Biochemist: The target is an archaeal (2Fe-2S)-binding protein, or possibly one domain of it.

Target sequence: MIEVHFLNDKKTVKAKEGDSIEALAREVDSSLPFGCRNGLCGTCLVTVEEGEENLSPIAPHESRTLATCGSKEKQRLACQCRIQKGMVKIKWG

Starting binder, a 75-residue minibinder: SRLRKRRNLRRFAKNLRNMVKVLKSMGFSKEEAKRMSRRIIRDFFRTNGISPEEFREEFERLLREMERIVDELYQ

Structure prediction before any mutation:
Amino acid sequence: MIEVHFLNDKKTVKAKEGDSIEALAREVDSSLPFGCRNGLCGTCLVTVEEGEENLSPIAPHESRTLATCGSKEKQRLACQCRIQKGMVKIKWG
Amino acid sequence: SRLRKRRNLRRFAKNLRNMVKVLKSMGFSKEEAKRMSRRIIRDFFRTNGISPEEFREEFERLLREMERIVDELYQ
């Protein structure tokens, strides 16, 4: 069973391998904000509290934006993430 | 809701400088960065259901701040 936990909303959604985090957020009407949706603006920055290994790898363009934003360990741009397996817990703000 | 829109606006505004830094790092010219930033701001409003007419002052402030940041970083 694949799941995403949107911690700020206290919402959980069942997912399939490769599902976009943004699409899942929209499905449950999450308060997670999105902006450019291309990994440029940082609006969708999340902290992965658990299950970082279950998300799609960080592509070079996402890594560049994360570095520019001074991101901390375990942070991702949600608009660039797909869940591949298991469970993930994310928070923002 | 209007509260969610204002929260999202504040979050976007806090990231504006970093967004411009990203565009510069990608090799965009000063004018390209301004053009792309304006498009990204409009897309943010649309994606979050925020009317530029209803939030006119916030929209224009974001544009002015973006212009200032671009001018500063590209000096």

What is the site like?

Structural biologist: It is mostly loop, spanning much of target D29 to T43, bordered by helical residues including R26, T65 and T68. The binder's first two helices lie against it. All structures and binding outcomes here are computed from models, not measured.

Biochemist: The opening edit is I40L, in the second helix, where the isoleucine rests on target C36. What happens?

Structural biologist: It is predicted to bind worse, and the model cannot place it reliably. Leucine is just as hydrophobic but branches differently, so shape may matter here.

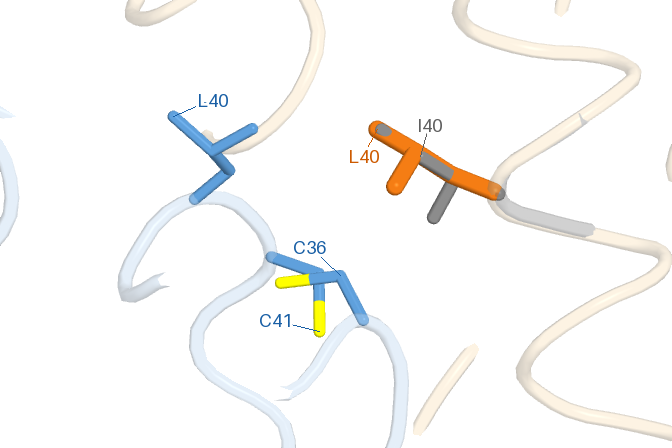
I40L overlaid on the earlier pose near target C36, L40 and C41, with the old side chain gray, the new one orange and target residues blue. The close-ups each come from a single predicted structure, whose polar contacts are dashed; some don't hold up in repeat predictions, and the text doesn't count them.

Biochemist: What about K14M+M36E+I40L+F55Y? Of those binder residues, only I40 has a steady contact, with target C36.

Structural biologist: Computed binding goes down. The leucine lies against target L40 instead, and the first helix loses contacts with target S31, P33 and T43. I40L is a suspect, given its result alone. The starting design remains the incumbent.

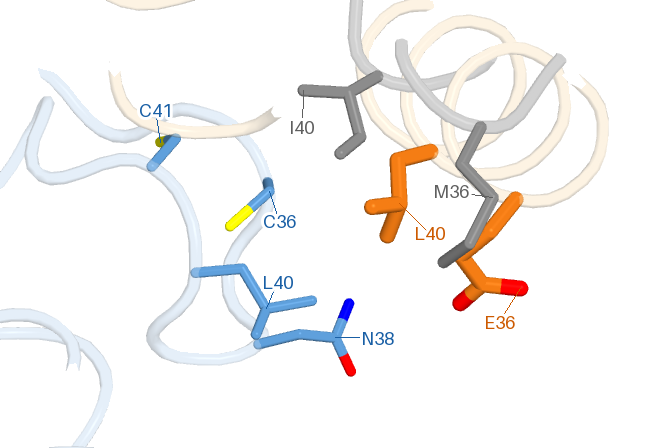
I40L and M36E near target C36, N38, L40 and C41.

Biochemist: Take R11H+M36E+D43Q. Binder R11, in the first helix, touches target P33 and hydrogen-bonds to the T43 and L45 backbone. The other two make no lasting contact.

Structural biologist: Predicted affinity is far higher, and this becomes the incumbent. Binder H11 sits against target P33 and T43, keeping the T43 backbone bond. Binder Q43 hydrogen-bonds to the target's C36 backbone, while E36 only grazes target L40. A compact ring and a longer, neutral amide may suit this loop, but I cannot divide the credit.

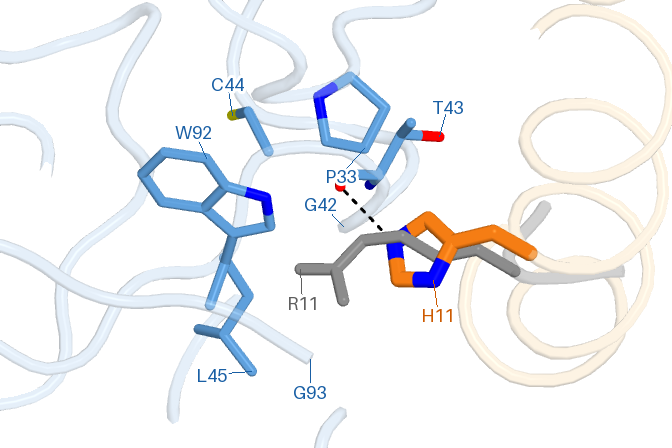
R11H beside target P33, T43 and L45.

Biochemist: And Q43W, replacing that glutamine against target C36?

Structural biologist: Predicted binding is much weaker, with no dependable pose. The bulky indole probably cannot fit or reproduce the amide's hydrogen bond.

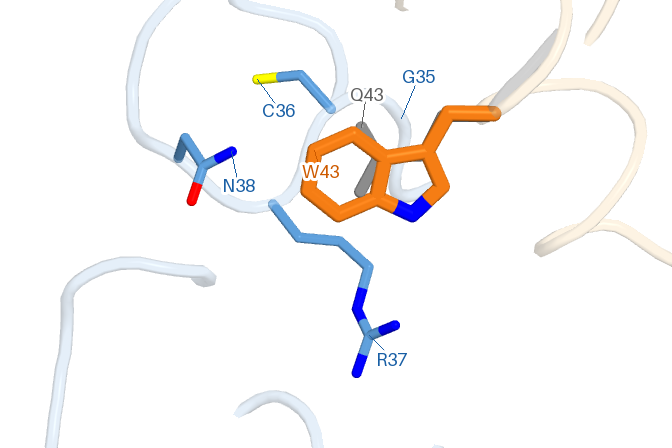
Q43W overlaid on the earlier pose beside target G35, C36, R37 and N38.

Biochemist: How does N48D fare? That second-helix asparagine hydrogen-bonds to the backbone of target F34.

Structural biologist: It is far more likely to bind, by the model, and is carried forward. D48 forms a salt bridge with target R37, so complementary charge is the likely reason. The first helix adjusts too: binder N8 takes over bonding to the F34 backbone and R7 reaches target S31, while H11 lets go of target T43.

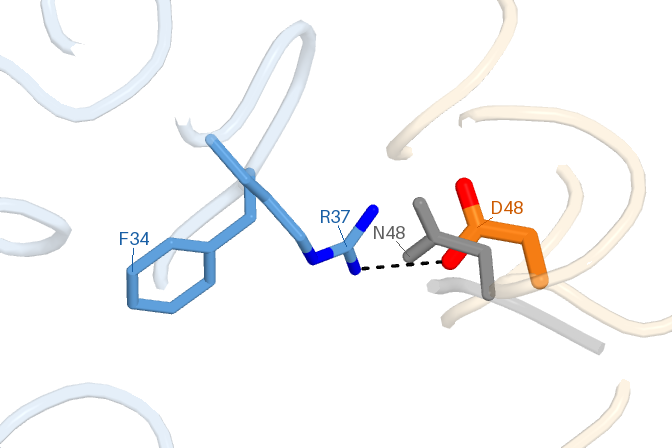
N48D with target F34 and R37, the old binder overlaid on the new pose.

Biochemist: Now R4E+K21E+L23Q+F44A. Binder R4 pairs with target D29, though near the positive R26. Binder K21 brushes target T68, L23 touches target L40, and F44 covers target G35.

Structural biologist: Computed binding drops sharply. E21 and Q23 keep similar contacts, but E4 puts a negative charge beside target D29, and A44 scarcely reaches target G35 and R37. Repulsion and lost packing could both contribute.

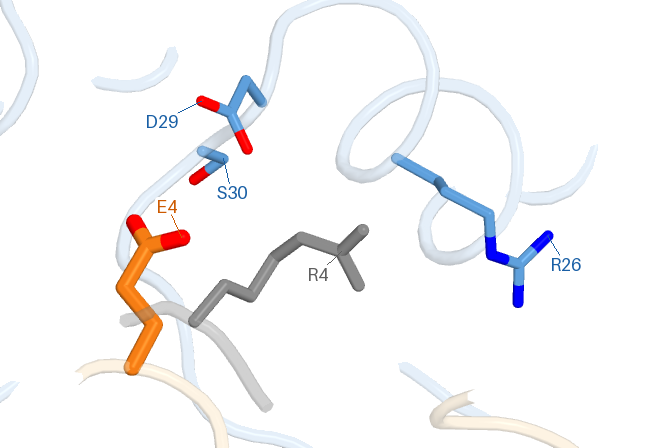
R4E near target R26, D29 and S30.

Biochemist: What of R4E+M19A+L23I+T47N? Besides that R4 salt bridge, binder M19 lies on target L40 and C41, L23 on target L40, and T47 on target R37.

Structural biologist: This design is predicted to bind far worse and finds no reliable placement. Alanine may leave a gap over the hydrophobic patch, though the charge reversal or the other edits could share the blame.

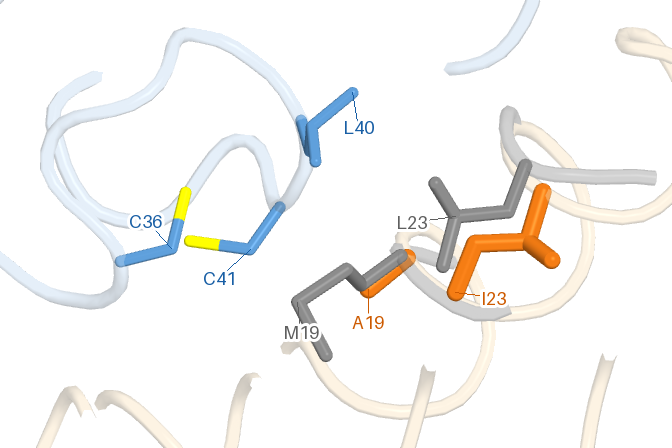
M19A and L23I near target C36, L40 and C41.

Biochemist: Consider R35E+T47L+E58Y. Only T47 has a steady partner, target R37.

Structural biologist: Predicted affinity is about the same, so the incumbent stays. Leucine also rests on R37, plausibly along the arginine's nonpolar stem, and the other two stay off the interface.

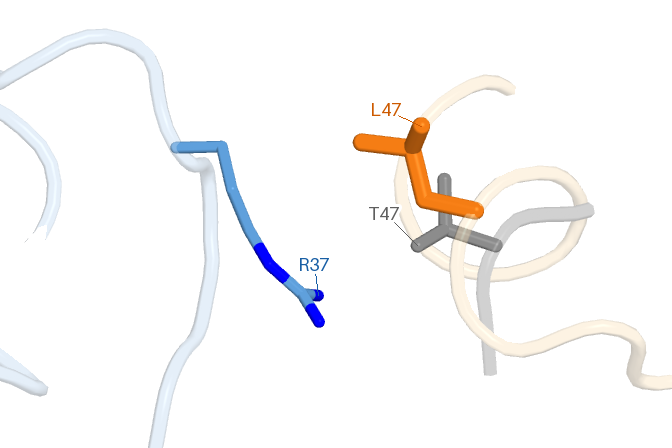
T47L beside target R37.

Biochemist: And S1D+N8K+F12Y? Binder S1 has no steady contact, N8 bonds to the target's F34 backbone, and F12 lies across target G35, C36 and C41.

Structural biologist: The model makes it much less likely to bind and settles on no pose. Lysine may be too long for the backbone bond, and tyrosine's hydroxyl may crowd the loop. Neither is tested alone.

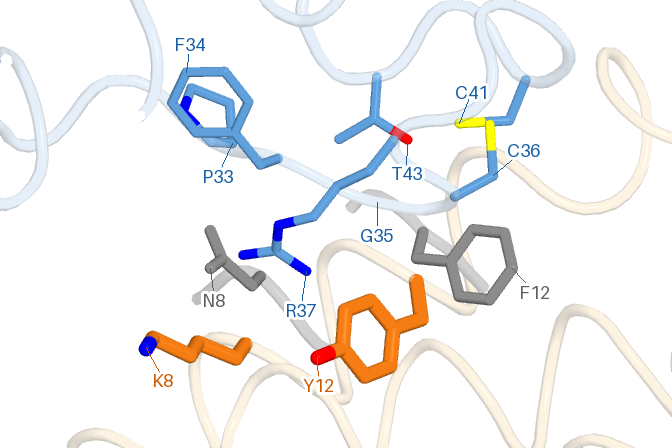
F12Y and N8K near target F34, G35, C36 and C41.

Biochemist: What does S1T+R4L+N8R+F44V do? Again S1 is free, while binder R4, N8 and F44 meet target D29, F34 and G35, respectively.

Structural biologist: Predicted binding is far weaker. V44 still touches target G35, but neither L4 nor R8 holds a contact, and binder R7 leaves target S31. The start of the first helix seems to lose its polar anchors.

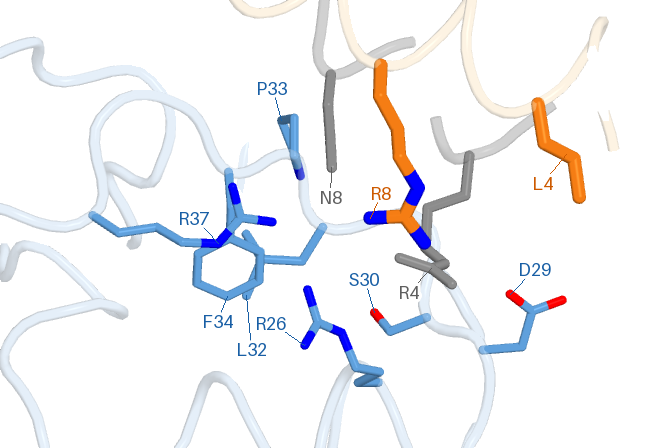
N8R and R4L near target R26, D29, F34 and R37.

Biochemist: How about K21G, where the first-helix lysine just skims target T68?

Structural biologist: Computed binding is essentially unchanged, and the edit is not kept. Glycine makes no steady contact, suggesting that the lysine's light touch contributes little.

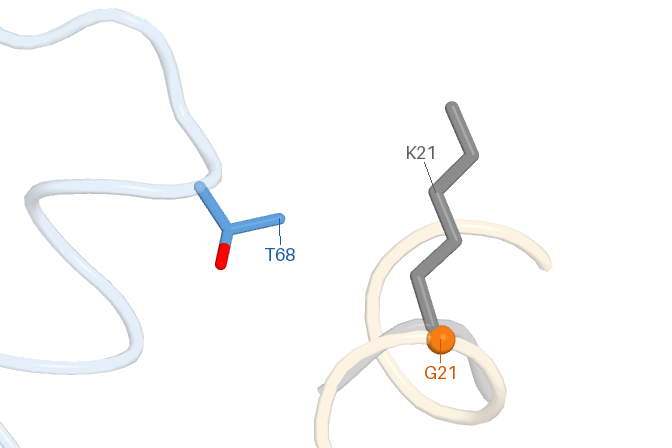
K21G near target T68.

Biochemist: Then F12I+Q43H+T47Q. In the incumbent, binder F12 covers target G35, C36 and C41, Q43 now hydrogen-bonds to target N38, and T47 meets target R37.

Structural biologist: Predicted affinity is much lower, without a trustworthy pose. Isoleucine lacks the flat ring that may fit this loop, and histidine may miss the glutamine's bond, but the effects cannot be separated.

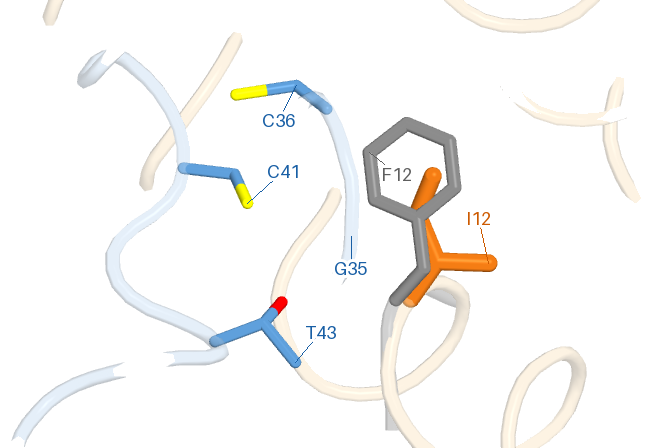
F12I near target G35, C36, C41 and T43.

Biochemist: What about M19D+F44V+T47Y? Binder M19 contacts target L40 and C41, F44 contacts G35, and T47 contacts R37.

Structural biologist: It is predicted to bind much worse, and its placement is uncertain. Burying an aspartate against leucine and cysteine should be costly, although shrinking F44 or enlarging T47 may also matter.

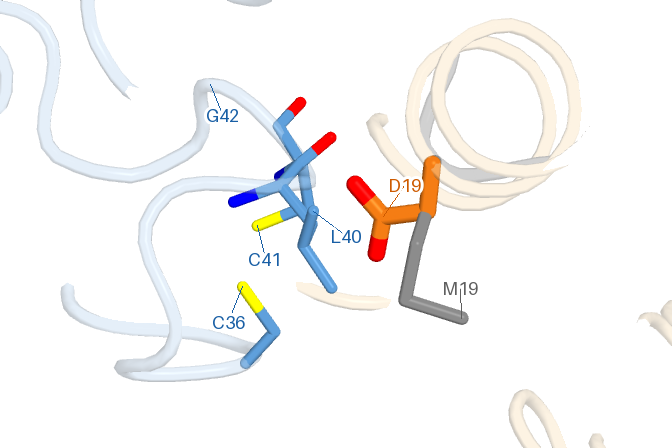
M19D overlaid on the earlier pose near target C36, L40, C41 and G42.

Biochemist: Take S1A+V22L+I40R+F44M. S1 is free, binder V22 nestles among target L40, T65 and T68, I40 touches target C36, and F44 touches target G35.

Structural biologist: Computed binding falls steeply, and no convincing complex emerges. Arginine brings length and charge to a nonpolar contact, and leucine may overfill the valine's niche. Both are only inferences.

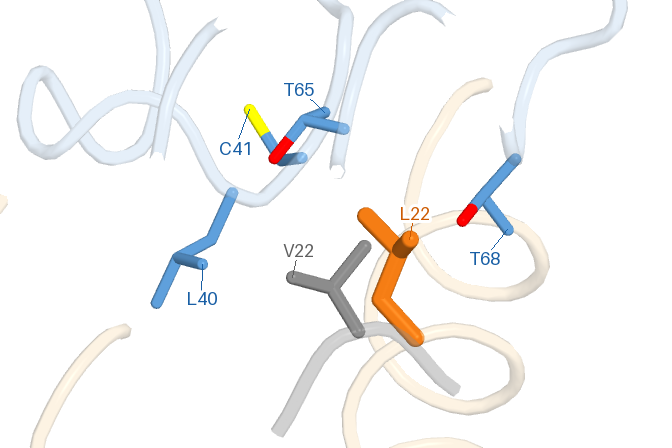
V22L among target L40, C41, T65 and T68.

Biochemist: And F12Y+R39E+Q43H+F44L? Binder F12 and F44 both lie on target G35, with F12 also on C36 and C41. Binder Q43 bonds to target N38, which R39 only brushes.

Structural biologist: By the model, it is far less likely to bind, with no clear pose. Glycine leaves the loop's backbone exposed for rings to lie against, so altering both phenylalanines may spoil that fit. The other edits could hurt too.

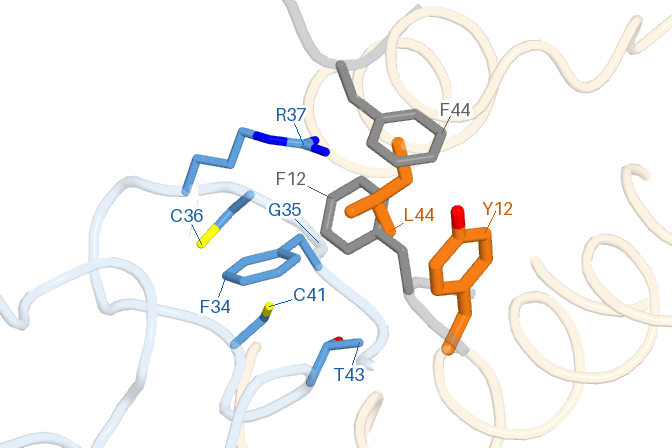
F44L and F12Y near target G35, C36, R37 and C41.

Biochemist: How does K5R+R6M+T47L+I50F fare? Binder T47 leans on target R37, and the rest have no steady contact.

Structural biologist: Predicted binding is stronger, making this the incumbent. L47 stays on target R37, and the other three remain off the interface. T47L also appeared in a design with no gain, so the contacts do not explain this one.

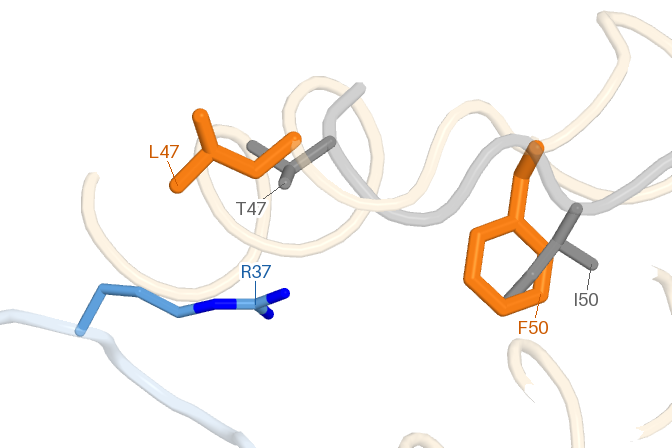
T47L and I50F, with target R37.

Biochemist: Which design is best overall?

Structural biologist: That one. It carries K5R+R6M+R11H+M36E+D43Q+T47L+N48D+I50F and is predicted to bind far better than the start, with a confidently modelled interface.

Final sequence: SRLRRMRNLRHFAKNLRNMVKVLKSMGFSKEEAKRESRRIIRQFFRLDGFSPEEFREEFERLLREMERIVDELYQ

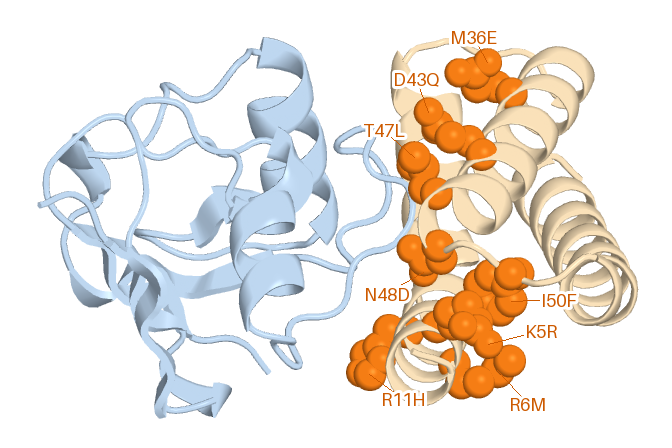
The final complex, with the target pale blue, the binder pale orange and side chains that differ from the start as orange spheres.

Biochemist: So what does this target want from a binder?

Structural biologist: The predictions favor nonpolar cover for the target's G35, C36, L40 and C41, supplied by binder F12, M19, I40 and F44. Beside these, binder V22 fits against target T65 and T68, H11 against P33, and L47 against R37.

Around that core they favor well-placed polar groups: binder R7 and N8 bonding to the loop's backbone, Q43 to target N38, and especially an aspartate at binder 48 pairing with target R37. Binder K21 appears dispensable.

They argue against tryptophan at binder 43 and leucine at 40. Less certainly, since these edits come in groups, they disfavor replacing R4 or either core phenylalanine, lengthening N8, shrinking M19, or putting charge into the nonpolar core.